Interviewer: A phenylalanine stands out on a helix of our target, the antitoxin HicB from Rhodanobacteraceae, with acidic loops nearby. The binder is an antibody Fv.

The target sequence: MSTHRCDRYTELGPYIAWLNKINDGEYTIVVQIADHLPECADLPFETEEQALLAADVFAHQLQQSVRGAAVGQAGL

The starting design: VH: EVQLVQSGAEVKKPGASVKVSCKASGYTFTSYVIHWVRQAPGQGLEWIGGILPSNGATVYRRKFQGRVTMTADTSTSTVYMELSSLRSEDTAVYYCAREDDSTALGVWGQGTLVTVSS VL: DVQVTQSPSSLSASVGDRVTITCRSSQSSQSSDGKDYLSWYLHKPGKAPQLLIYEASNRESGVPDRFSGSGSGTDFTLTISSLQPEDFATYYCMQHAPPILTFGQGTKVEIK

In silico complex, binder last:
């Protein structure tokens, strides 16, 4: 089991993906947007690529939910 | 007014592929995830996956991984769902739906019937 | 793996009856912000699903006030306080556990 930090972006701004390799063919993600607690995805993914694509969707959803308070971290 | 308008009904044979379109209007297309949900005859709603149009990132339900591909065309504000290696069990009405800020699905397309028969 | 189970699978009721549908999830729907991302939908044959309740208890605009949602964590309830003829439909709960969505299996409500 290993953990890797990936610094990534969505249209709404930067975020951190923590990629956890449980075993070959099993990856989980933790997503963290600036100044918020990390959030875990509930399902494992089969590949690193699938996990990181899902992380982008997840990060956008988290960034969107705080949109009223922190509009647009785009352009960071 | 936010709208999602889907392509028309399809009839396919087992083993073929189908590509359904969903054209969005009335909002900033790149700012919201679009999900695909289907309902087979006599069955409940089943989530297939979602796409973030701004960069094309996708997440798929495990049972569809490897058979489904979702894409977005920002120049036409259209998302596509392609399902390959069709089986009779894939006969369903396919819906696109937009994820709201509350994460609920407040806006739905009209549905696209896909029939897979020999 | 998130599993979402509705109860009952179907029911028959008369106009004016109070109807209660439950939704239980294998994982808490509560996010770090304290909100429960659980929503309820109405689905009639030949029509797109319609959002009724979002964030467990908030009624969507245009939804009659006889519809209410309650619950938190893993257990949720949709209540129709006085069933109307137009409420004949199948009802679904959905849990948003980012980045995935999970629907309950549905509850068919039939008018006697």
């Amino acid at each position: 089991m290993s953990t890797h930090r990936c610094d990534r972006y969505t249209e709404l701004g930067p975020y951190i993906a923590w990629l956890n390799k449980i075993n070959d063919g099993e990856y989980t993600i933790v997503v963290q947007i600036a100044d918020h607690l990390p959030e875990c995805a509930d399902l494992p993914f089969e590949t690193e690529e699938q996990a990181l694509l899902a992380a982008d969707v997840f990060a956008h959803q988290l960034q969107q939910s705080v949109r009223g308070a922190a509009v647009g971290q785009a352009g960071l | 007014e936010v709208q999602l308008v889907q392509s028309g009904a399809e009839v396919k044979k087992p083993g073929a592929s189908v590509k359904v379109s969903c054209k969005a209007s009335g909002y900033t297309f790149t700012s919201y995830v679009i999900h695909w949900v289907r309902q087979a005859p006599g069955q409940g709603l089943e989530w297939i996956g979602g796409i973030l149009p701004s960069n094309g990132a996708t997440v798929y339900r495990r049972k569809f991984q490897g058979r489904v591909t979702m894409t977005a065309d920002t120049s036409t504000s259209t998302v596509y769902m392609e399902l390959s290696s069709l089986r009779s069990e894939d006969t369903a009405v396919y819906y696109c739906a937009r994820e709201d800020d509350s994460t609920a699905l407040g806006v739905w397309g009209q549905g696209t019937l896909v029939t897979v028969s020999s | 793996d998130v599993q979402v189970t509705q109860s009952p699978s179907s029911l028959s009721a008369s106009v004016g009856d109070r109807v209660t549908i439950t939704c239980r999830s294998s994982q808490s729907s509560q996010s770090s912000d304290g909100k429960d991302y659980l929503s309820w939908y109405l689905h009639k044959p030949g029509k797109a699903p319609q959002l009724l309740i979002y964030e467990a208890s908030n009624r969507e605009s245009g939804v009659p006030d006889r519809f209410s949602g309650s619950g938190s964590g893993t257990d949720f309830t949709l209540t129709i306080s006085s069933l109307q003829p137009e409420d004949f439909a199948t009802y679904y709960c959905m849990q948003h556990a980012p980045p995935i969505l999970t629907f309950g299996q549905g509850t068919k409500v039939e008018i006697k």

How should we read the variants?

Designer: The structures and effects on binding all come from computation, not from experiment. Antibody residues carry HC or LC, for heavy or light chain, and the rest, like that phenylalanine, F58, are the target's. Numbering is sequential along each chain.

Interviewer: What does HC L52D do in CDR-H2?

Designer: It is predicted to impair binding severely. The leucine rests against H60, while the variant cannot be placed reliably. Aspartate plausibly sacrifices that packing and brings negative charge near D56.

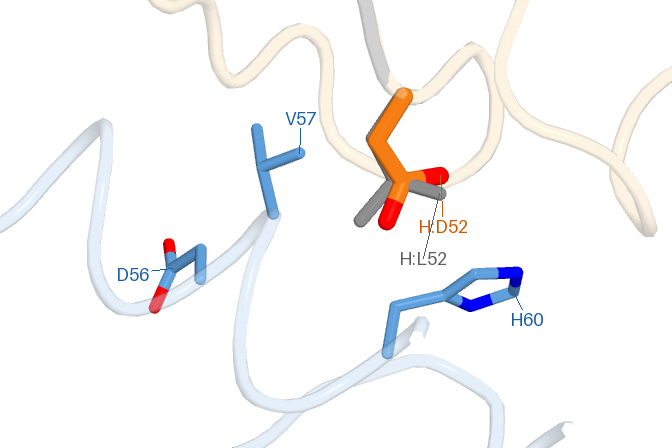
HC L52D laid onto the earlier pose near D56, V57 and H60, with the old side chain gray, the new orange and target residues blue. Dashes in these pictures mark polar contacts in a single prediction; the description keeps to bonds found in a majority of the models.

Interviewer: And HC S54D/D101K?

Designer: Predicted binding is essentially unchanged, so the start remains the running best. In CDR-H2, aspartate puts a like charge beside E11, where serine packs. In CDR-H3, lysine only grazes Q64, replacing a hydrogen bond. A new bond from HC S31 to E11 may compensate.

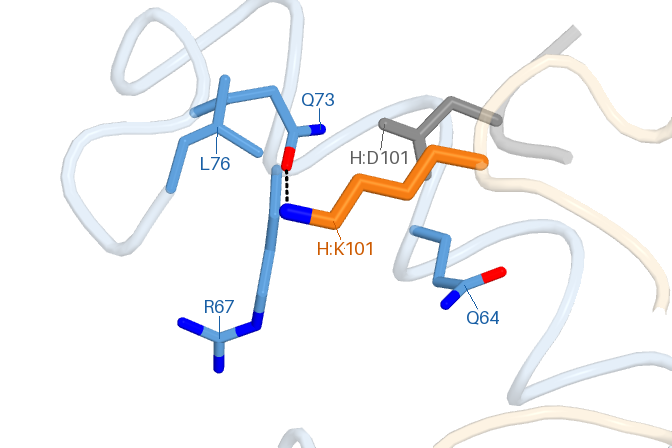
HC D101K with target Q64, R67 and Q73.

Interviewer: What about LC P99M, in CDR-L3?

Designer: It is expected to reduce affinity. Proline sits against a nonpolar patch of A41, V57 and F58. Methionine is also nonpolar but has no dependable pose, suggesting that the ring's shape or rigidity matters.

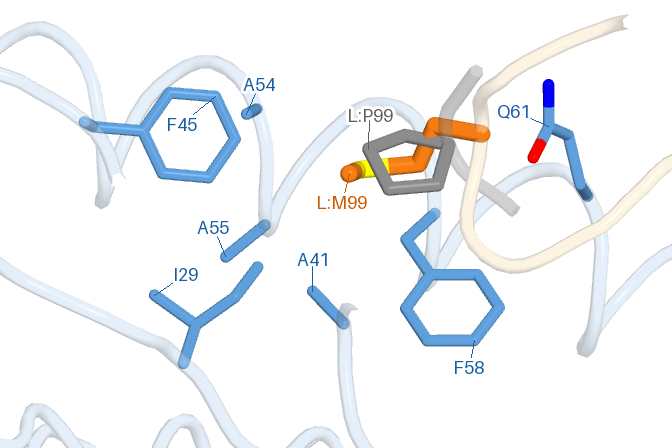
LC P99M with target A41, F45 and F58.

Interviewer: Suppose we combine HC L52K/LC P99R.

Designer: The modelled interface deteriorates. Long, positive side chains replace those packing against H60 and the F58 patch. Their placement is uncertain, and neither can be blamed separately.

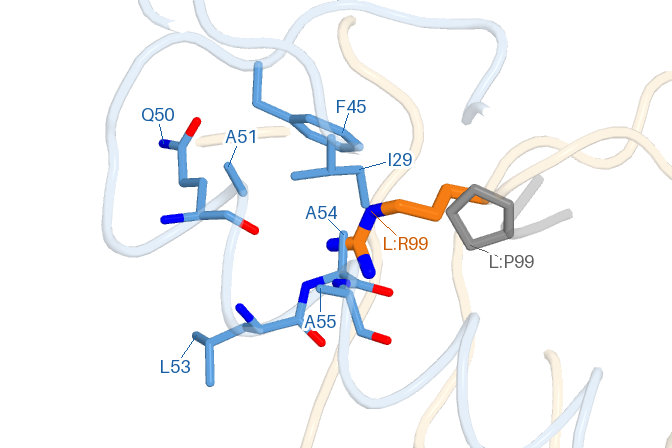
LC P99R laid onto the earlier pose, with target F45, L53 and A54.

Interviewer: How does LC P99Q fare?

Designer: Predicted binding is reduced. No trustworthy pose emerges, but a flexible, polar glutamine seems a poor substitute for proline against A41, V57 and F58.

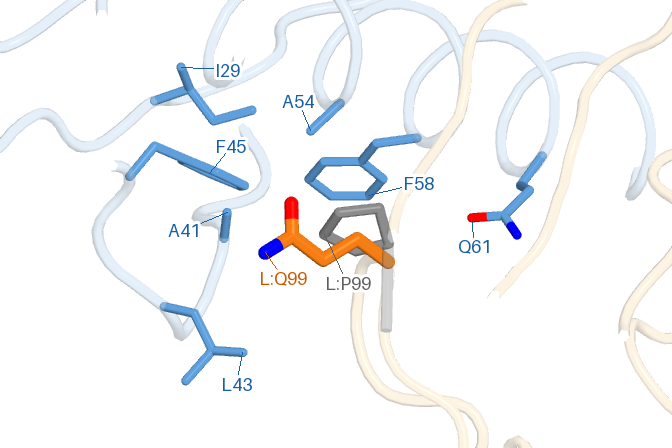
LC P99Q with target A41, F45 and F58.

Interviewer: And HC V33I/LC P99F?

Designer: Together they are predicted to be harmful. Both enlarge nonpolar residues that touch V57, one from CDR-H1 and one from CDR-L3. The resulting geometry is too uncertain to say why.

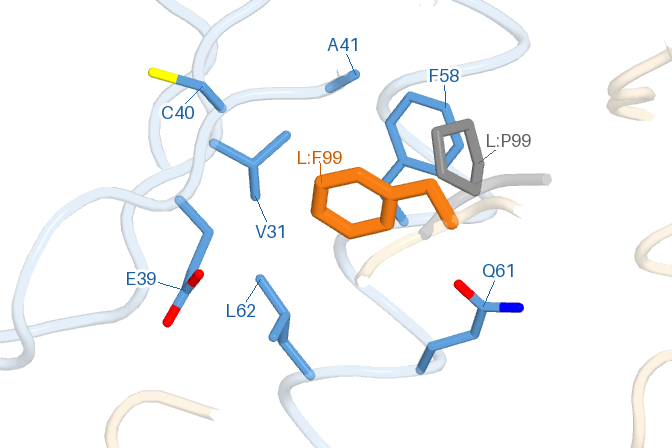
LC P99F with target A41, F58 and L62.

Interviewer: What about HC V33I alone?

Designer: The modelled interface improves, making this the running best. Valine reaches only V57, whereas isoleucine, one carbon larger, also reaches H60 and Q61, apparently filling space along the helix. That implicates LC P99F in the previous result.

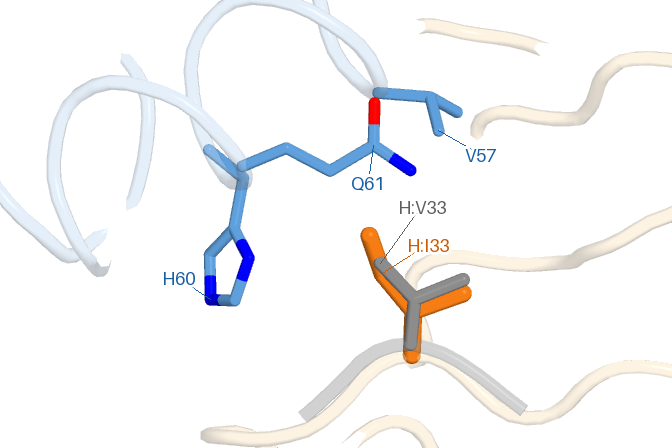
HC V33I with target V57, H60 and Q61.

Interviewer: On that background, what does HC N55L/LC S31N do?

Designer: It is predicted to impair binding. Leucine touches T10 and D56 but cannot reproduce asparagine's hydrogen bond to D56. In CDR-L1, the new asparagine loses serine's faint contact with E39. An added bond from LC D33 to S65 seems insufficient compensation.

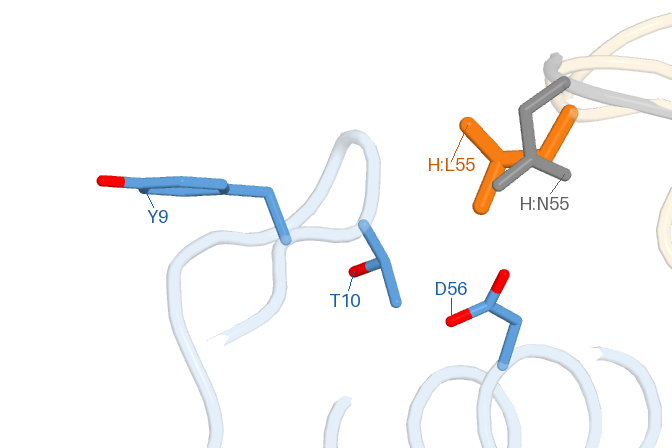
HC N55L with target Y9, T10 and D56.

Interviewer: How about HC A57K/LC A97Y?

Designer: Predicted binding is sharply reduced, with no reliable pose. HC A57 fits against L53 and D56, while LC A97 has no lasting target contact. Either larger replacement could cause crowding, though that is conjecture.

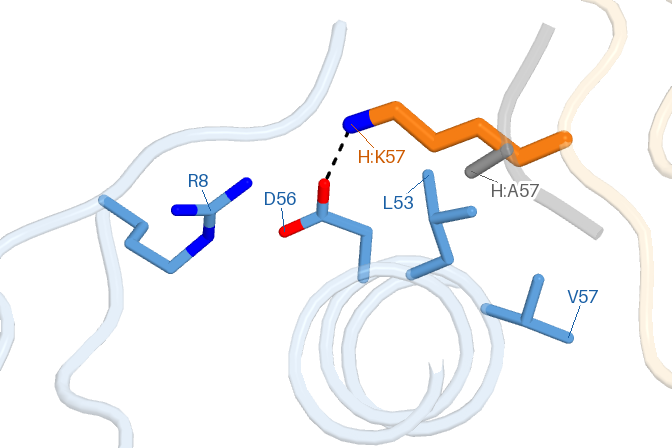
HC A57K with target L53, D56 and V57.

Interviewer: And LC P99K?

Designer: This is expected to reduce affinity. Lysine merely brushes F58 and Q61, where proline packs against F58. CDR-L1 gains bonds to E39, but heavy-chain contacts with E11, D56 and Q50 disappear, suggesting that the antibody shifts.

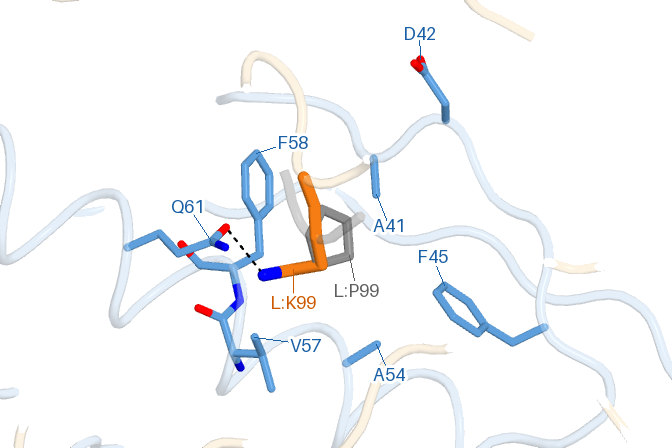
LC P99K with target A41, F58 and Q61.

Interviewer: What happens next door, with LC P98R?

Designer: It is predicted to improve binding and joins the running best. This proline contacts F58, whereas arginine lies against A41 and D42 and forms a salt bridge with D42. Positive charge probably suits that acidic loop. Elsewhere, HC T103 gains contact with Q61 as LC H96 loses it.

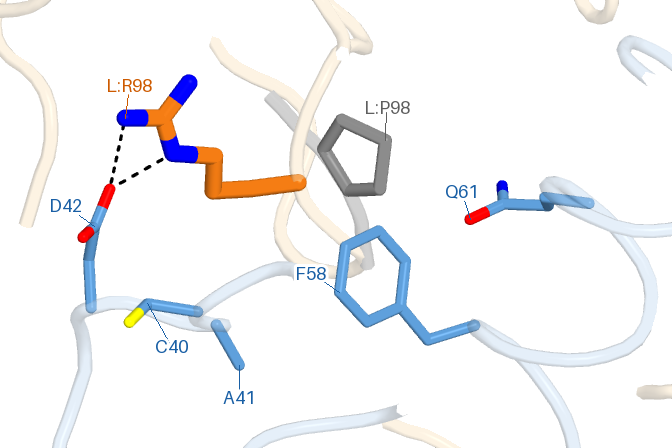
LC P98R with target A41, D42 and F58.

Interviewer: What about HC N55E/T58L, in CDR-H2?

Designer: The modelled interface deteriorates badly. Glutamate bonds to the E11 backbone, but replaces the hydrogen bond to D56 with a probably repulsive charge. Leucine packs more closely on L53 than threonine does, while HC A57 loses that contact.

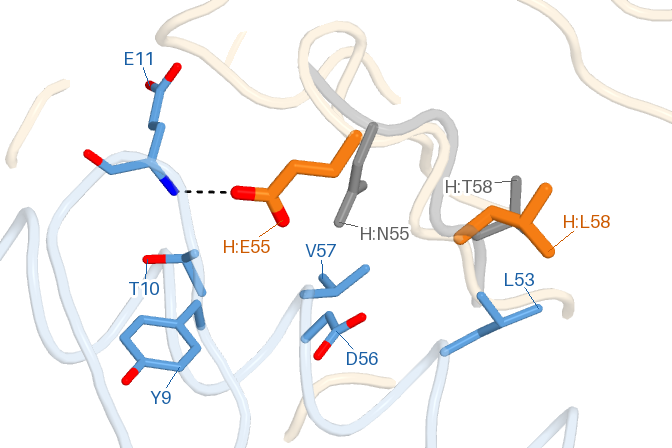
HC N55E/T58L with target E11, L53 and D56.

Interviewer: And HC L52N/E99R?

Designer: The pair is predicted to be very harmful. It removes the leucine against H60 and the CDR-H3 glutamate that hydrogen-bonds to Q61. Either loss could matter, and the new contacts cannot be established.

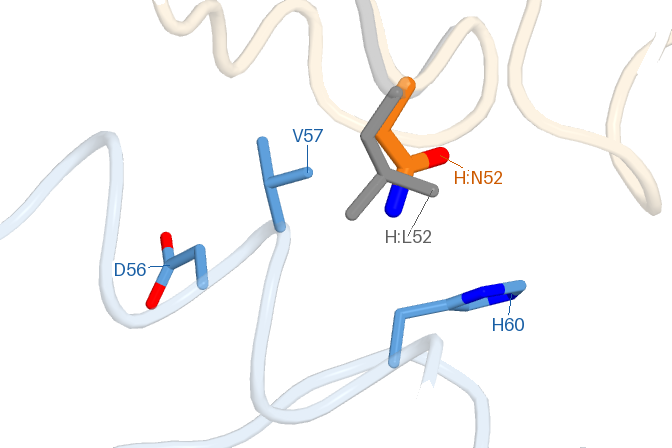
HC L52N laid onto the earlier pose, with target D56, V57 and H60.

Interviewer: How does LC P99Y/I100W compare?

Designer: Predicted binding is reduced. Tyrosine keeps F58 but loses A41, and tryptophan keeps isoleucine's partner, L43. Neighboring LC R98 loses its salt bridge with D42, so the added bulk may displace the loop.

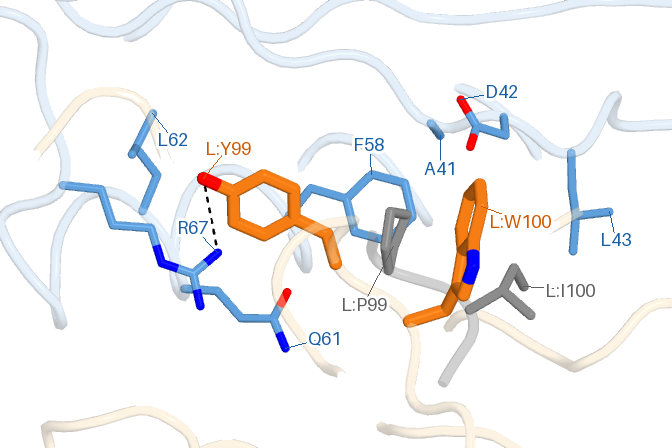
LC P99Y/I100W with target D42, L43 and F58.

Interviewer: What of HC T103D/LC A97W?

Designer: It is expected to reduce affinity. In CDR-H3, aspartate gives up threonine's packing on Q61, and in CDR-L3, tryptophan loses alanine's slight touch on F58. Light-chain bonds to E39 and D42 also go, apparently outweighing new ones to Q61 and Q64.

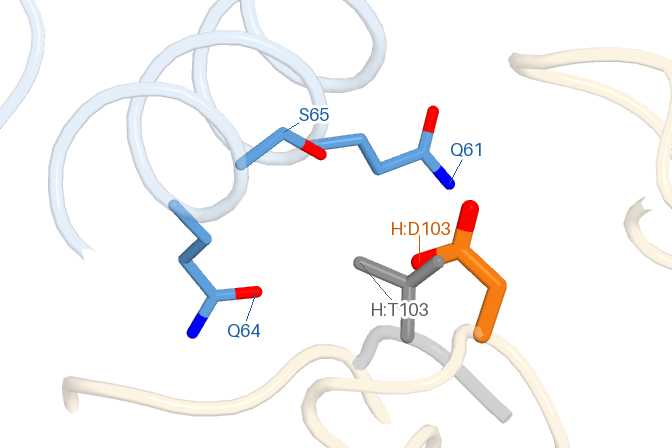
HC T103D with target Q61, Q64 and S65.

Interviewer: And HC S31G/LC H96F?

Designer: Predicted binding is improved, and both enter the running best. Glycine keeps the backbone hydrogen bond to H60 and trades Q64 for R67, while HC Y32 settles against R67 and HC E99 bonds to Q64. Flexibility may help CDR-H1 seat itself. Neither residue at LC 96 holds a steady target contact, but the credit cannot be divided.

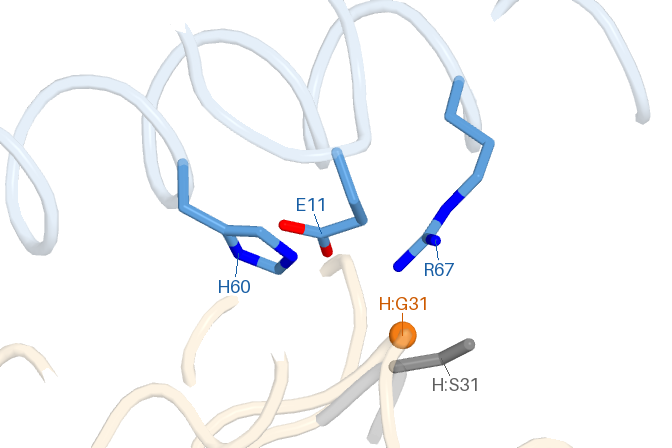
HC S31G with target E11, H60 and R67.

Interviewer: What does HC T103G do?

Designer: It is predicted to impair binding greatly. Threonine only skims Q64 and glycine makes no stable contact, which explains little. The effect may be indirect, since HC G31 and HC Y32 both lose R67.

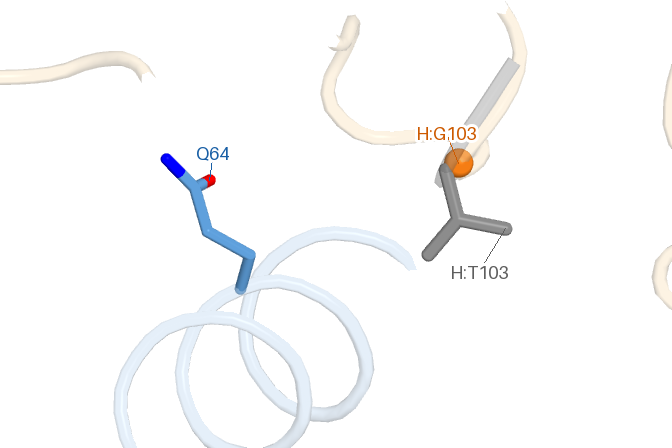
HC T103G with target Q64.

Interviewer: And HC T103G/LC F96L?

Designer: This pair is expected to enhance affinity and becomes the running best. Glycine skims Q64 as threonine does, leucine gains a faint touch on Q61, and the R67 contacts survive. Glycine's effect thus appears to depend on LC 96. The two loops may fit together differently, but target contacts do not explain the reversal.

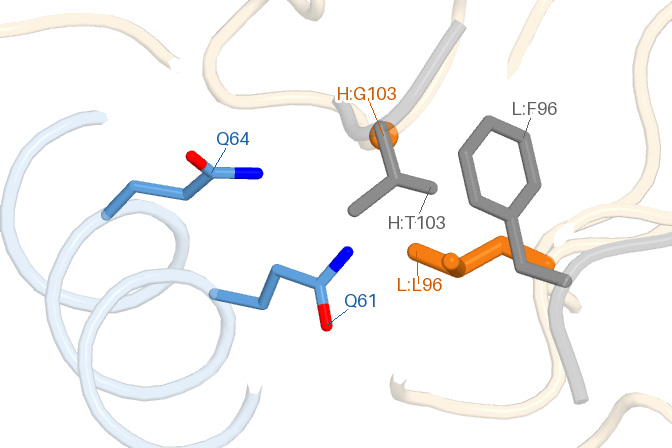
HC T103G/LC F96L with target Q61 and Q64.

Interviewer: Which design is best overall?

Designer: That one, carrying HC S31G/V33I/T103G and LC H96L/P98R. Its predicted binding is greatly improved over the start, and its interface is modelled with confidence.

Its sequence: VH: EVQLVQSGAEVKKPGASVKVSCKASGYTFTGYIIHWVRQAPGQGLEWIGGILPSNGATVYRRKFQGRVTMTADTSTSTVYMELSSLRSEDTAVYYCAREDDSGALGVWGQGTLVTVSS VL: DVQVTQSPSSLSASVGDRVTITCRSSQSSQSSDGKDYLSWYLHKPGKAPQLLIYEASNRESGVPDRFSGSGSGTDFTLTISSLQPEDFATYYCMQLARPILTFGQGTKVEIK

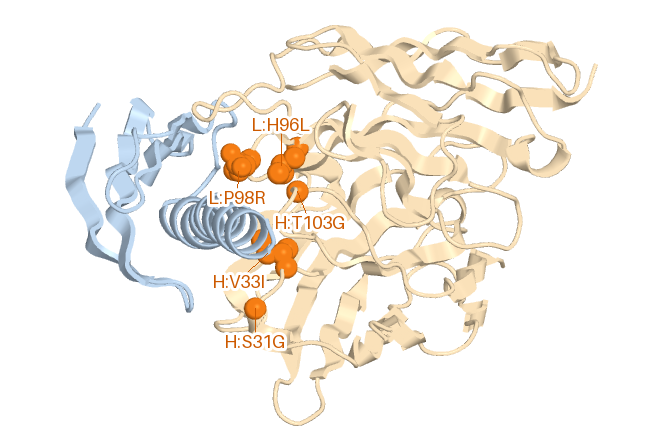
The final complex, target pale blue and binder pale orange, with side chains that differ from the start as orange spheres.

Interviewer: So what does this target want from a binder?

Designer: The predictions favor modest nonpolar side chains along the helix: HC I33 and HC L52 around H60, HC A57 against L53, and HC V59 against V57. At F58 they favor LC P99 over every replacement tried, with LC I100 on nearby L43. Arginine suits LC 98, although it finally lies along F58, Q61 and L62, so the D42 salt bridge may be only part of its value.

Polar partners complete the modelled fit: HC N55 for D56, HC E99 for Q61 and Q64, the HC G31 backbone and HC D101 for R67, and CDR-L1 serines for E39. The predictions discourage negative charge near D56 and, from paired substitutions only, large aromatics at LC 97, 99 and 100. They favor glycine at HC 103 with leucine at LC 96, but not with phenylalanine, so those positions are best judged together.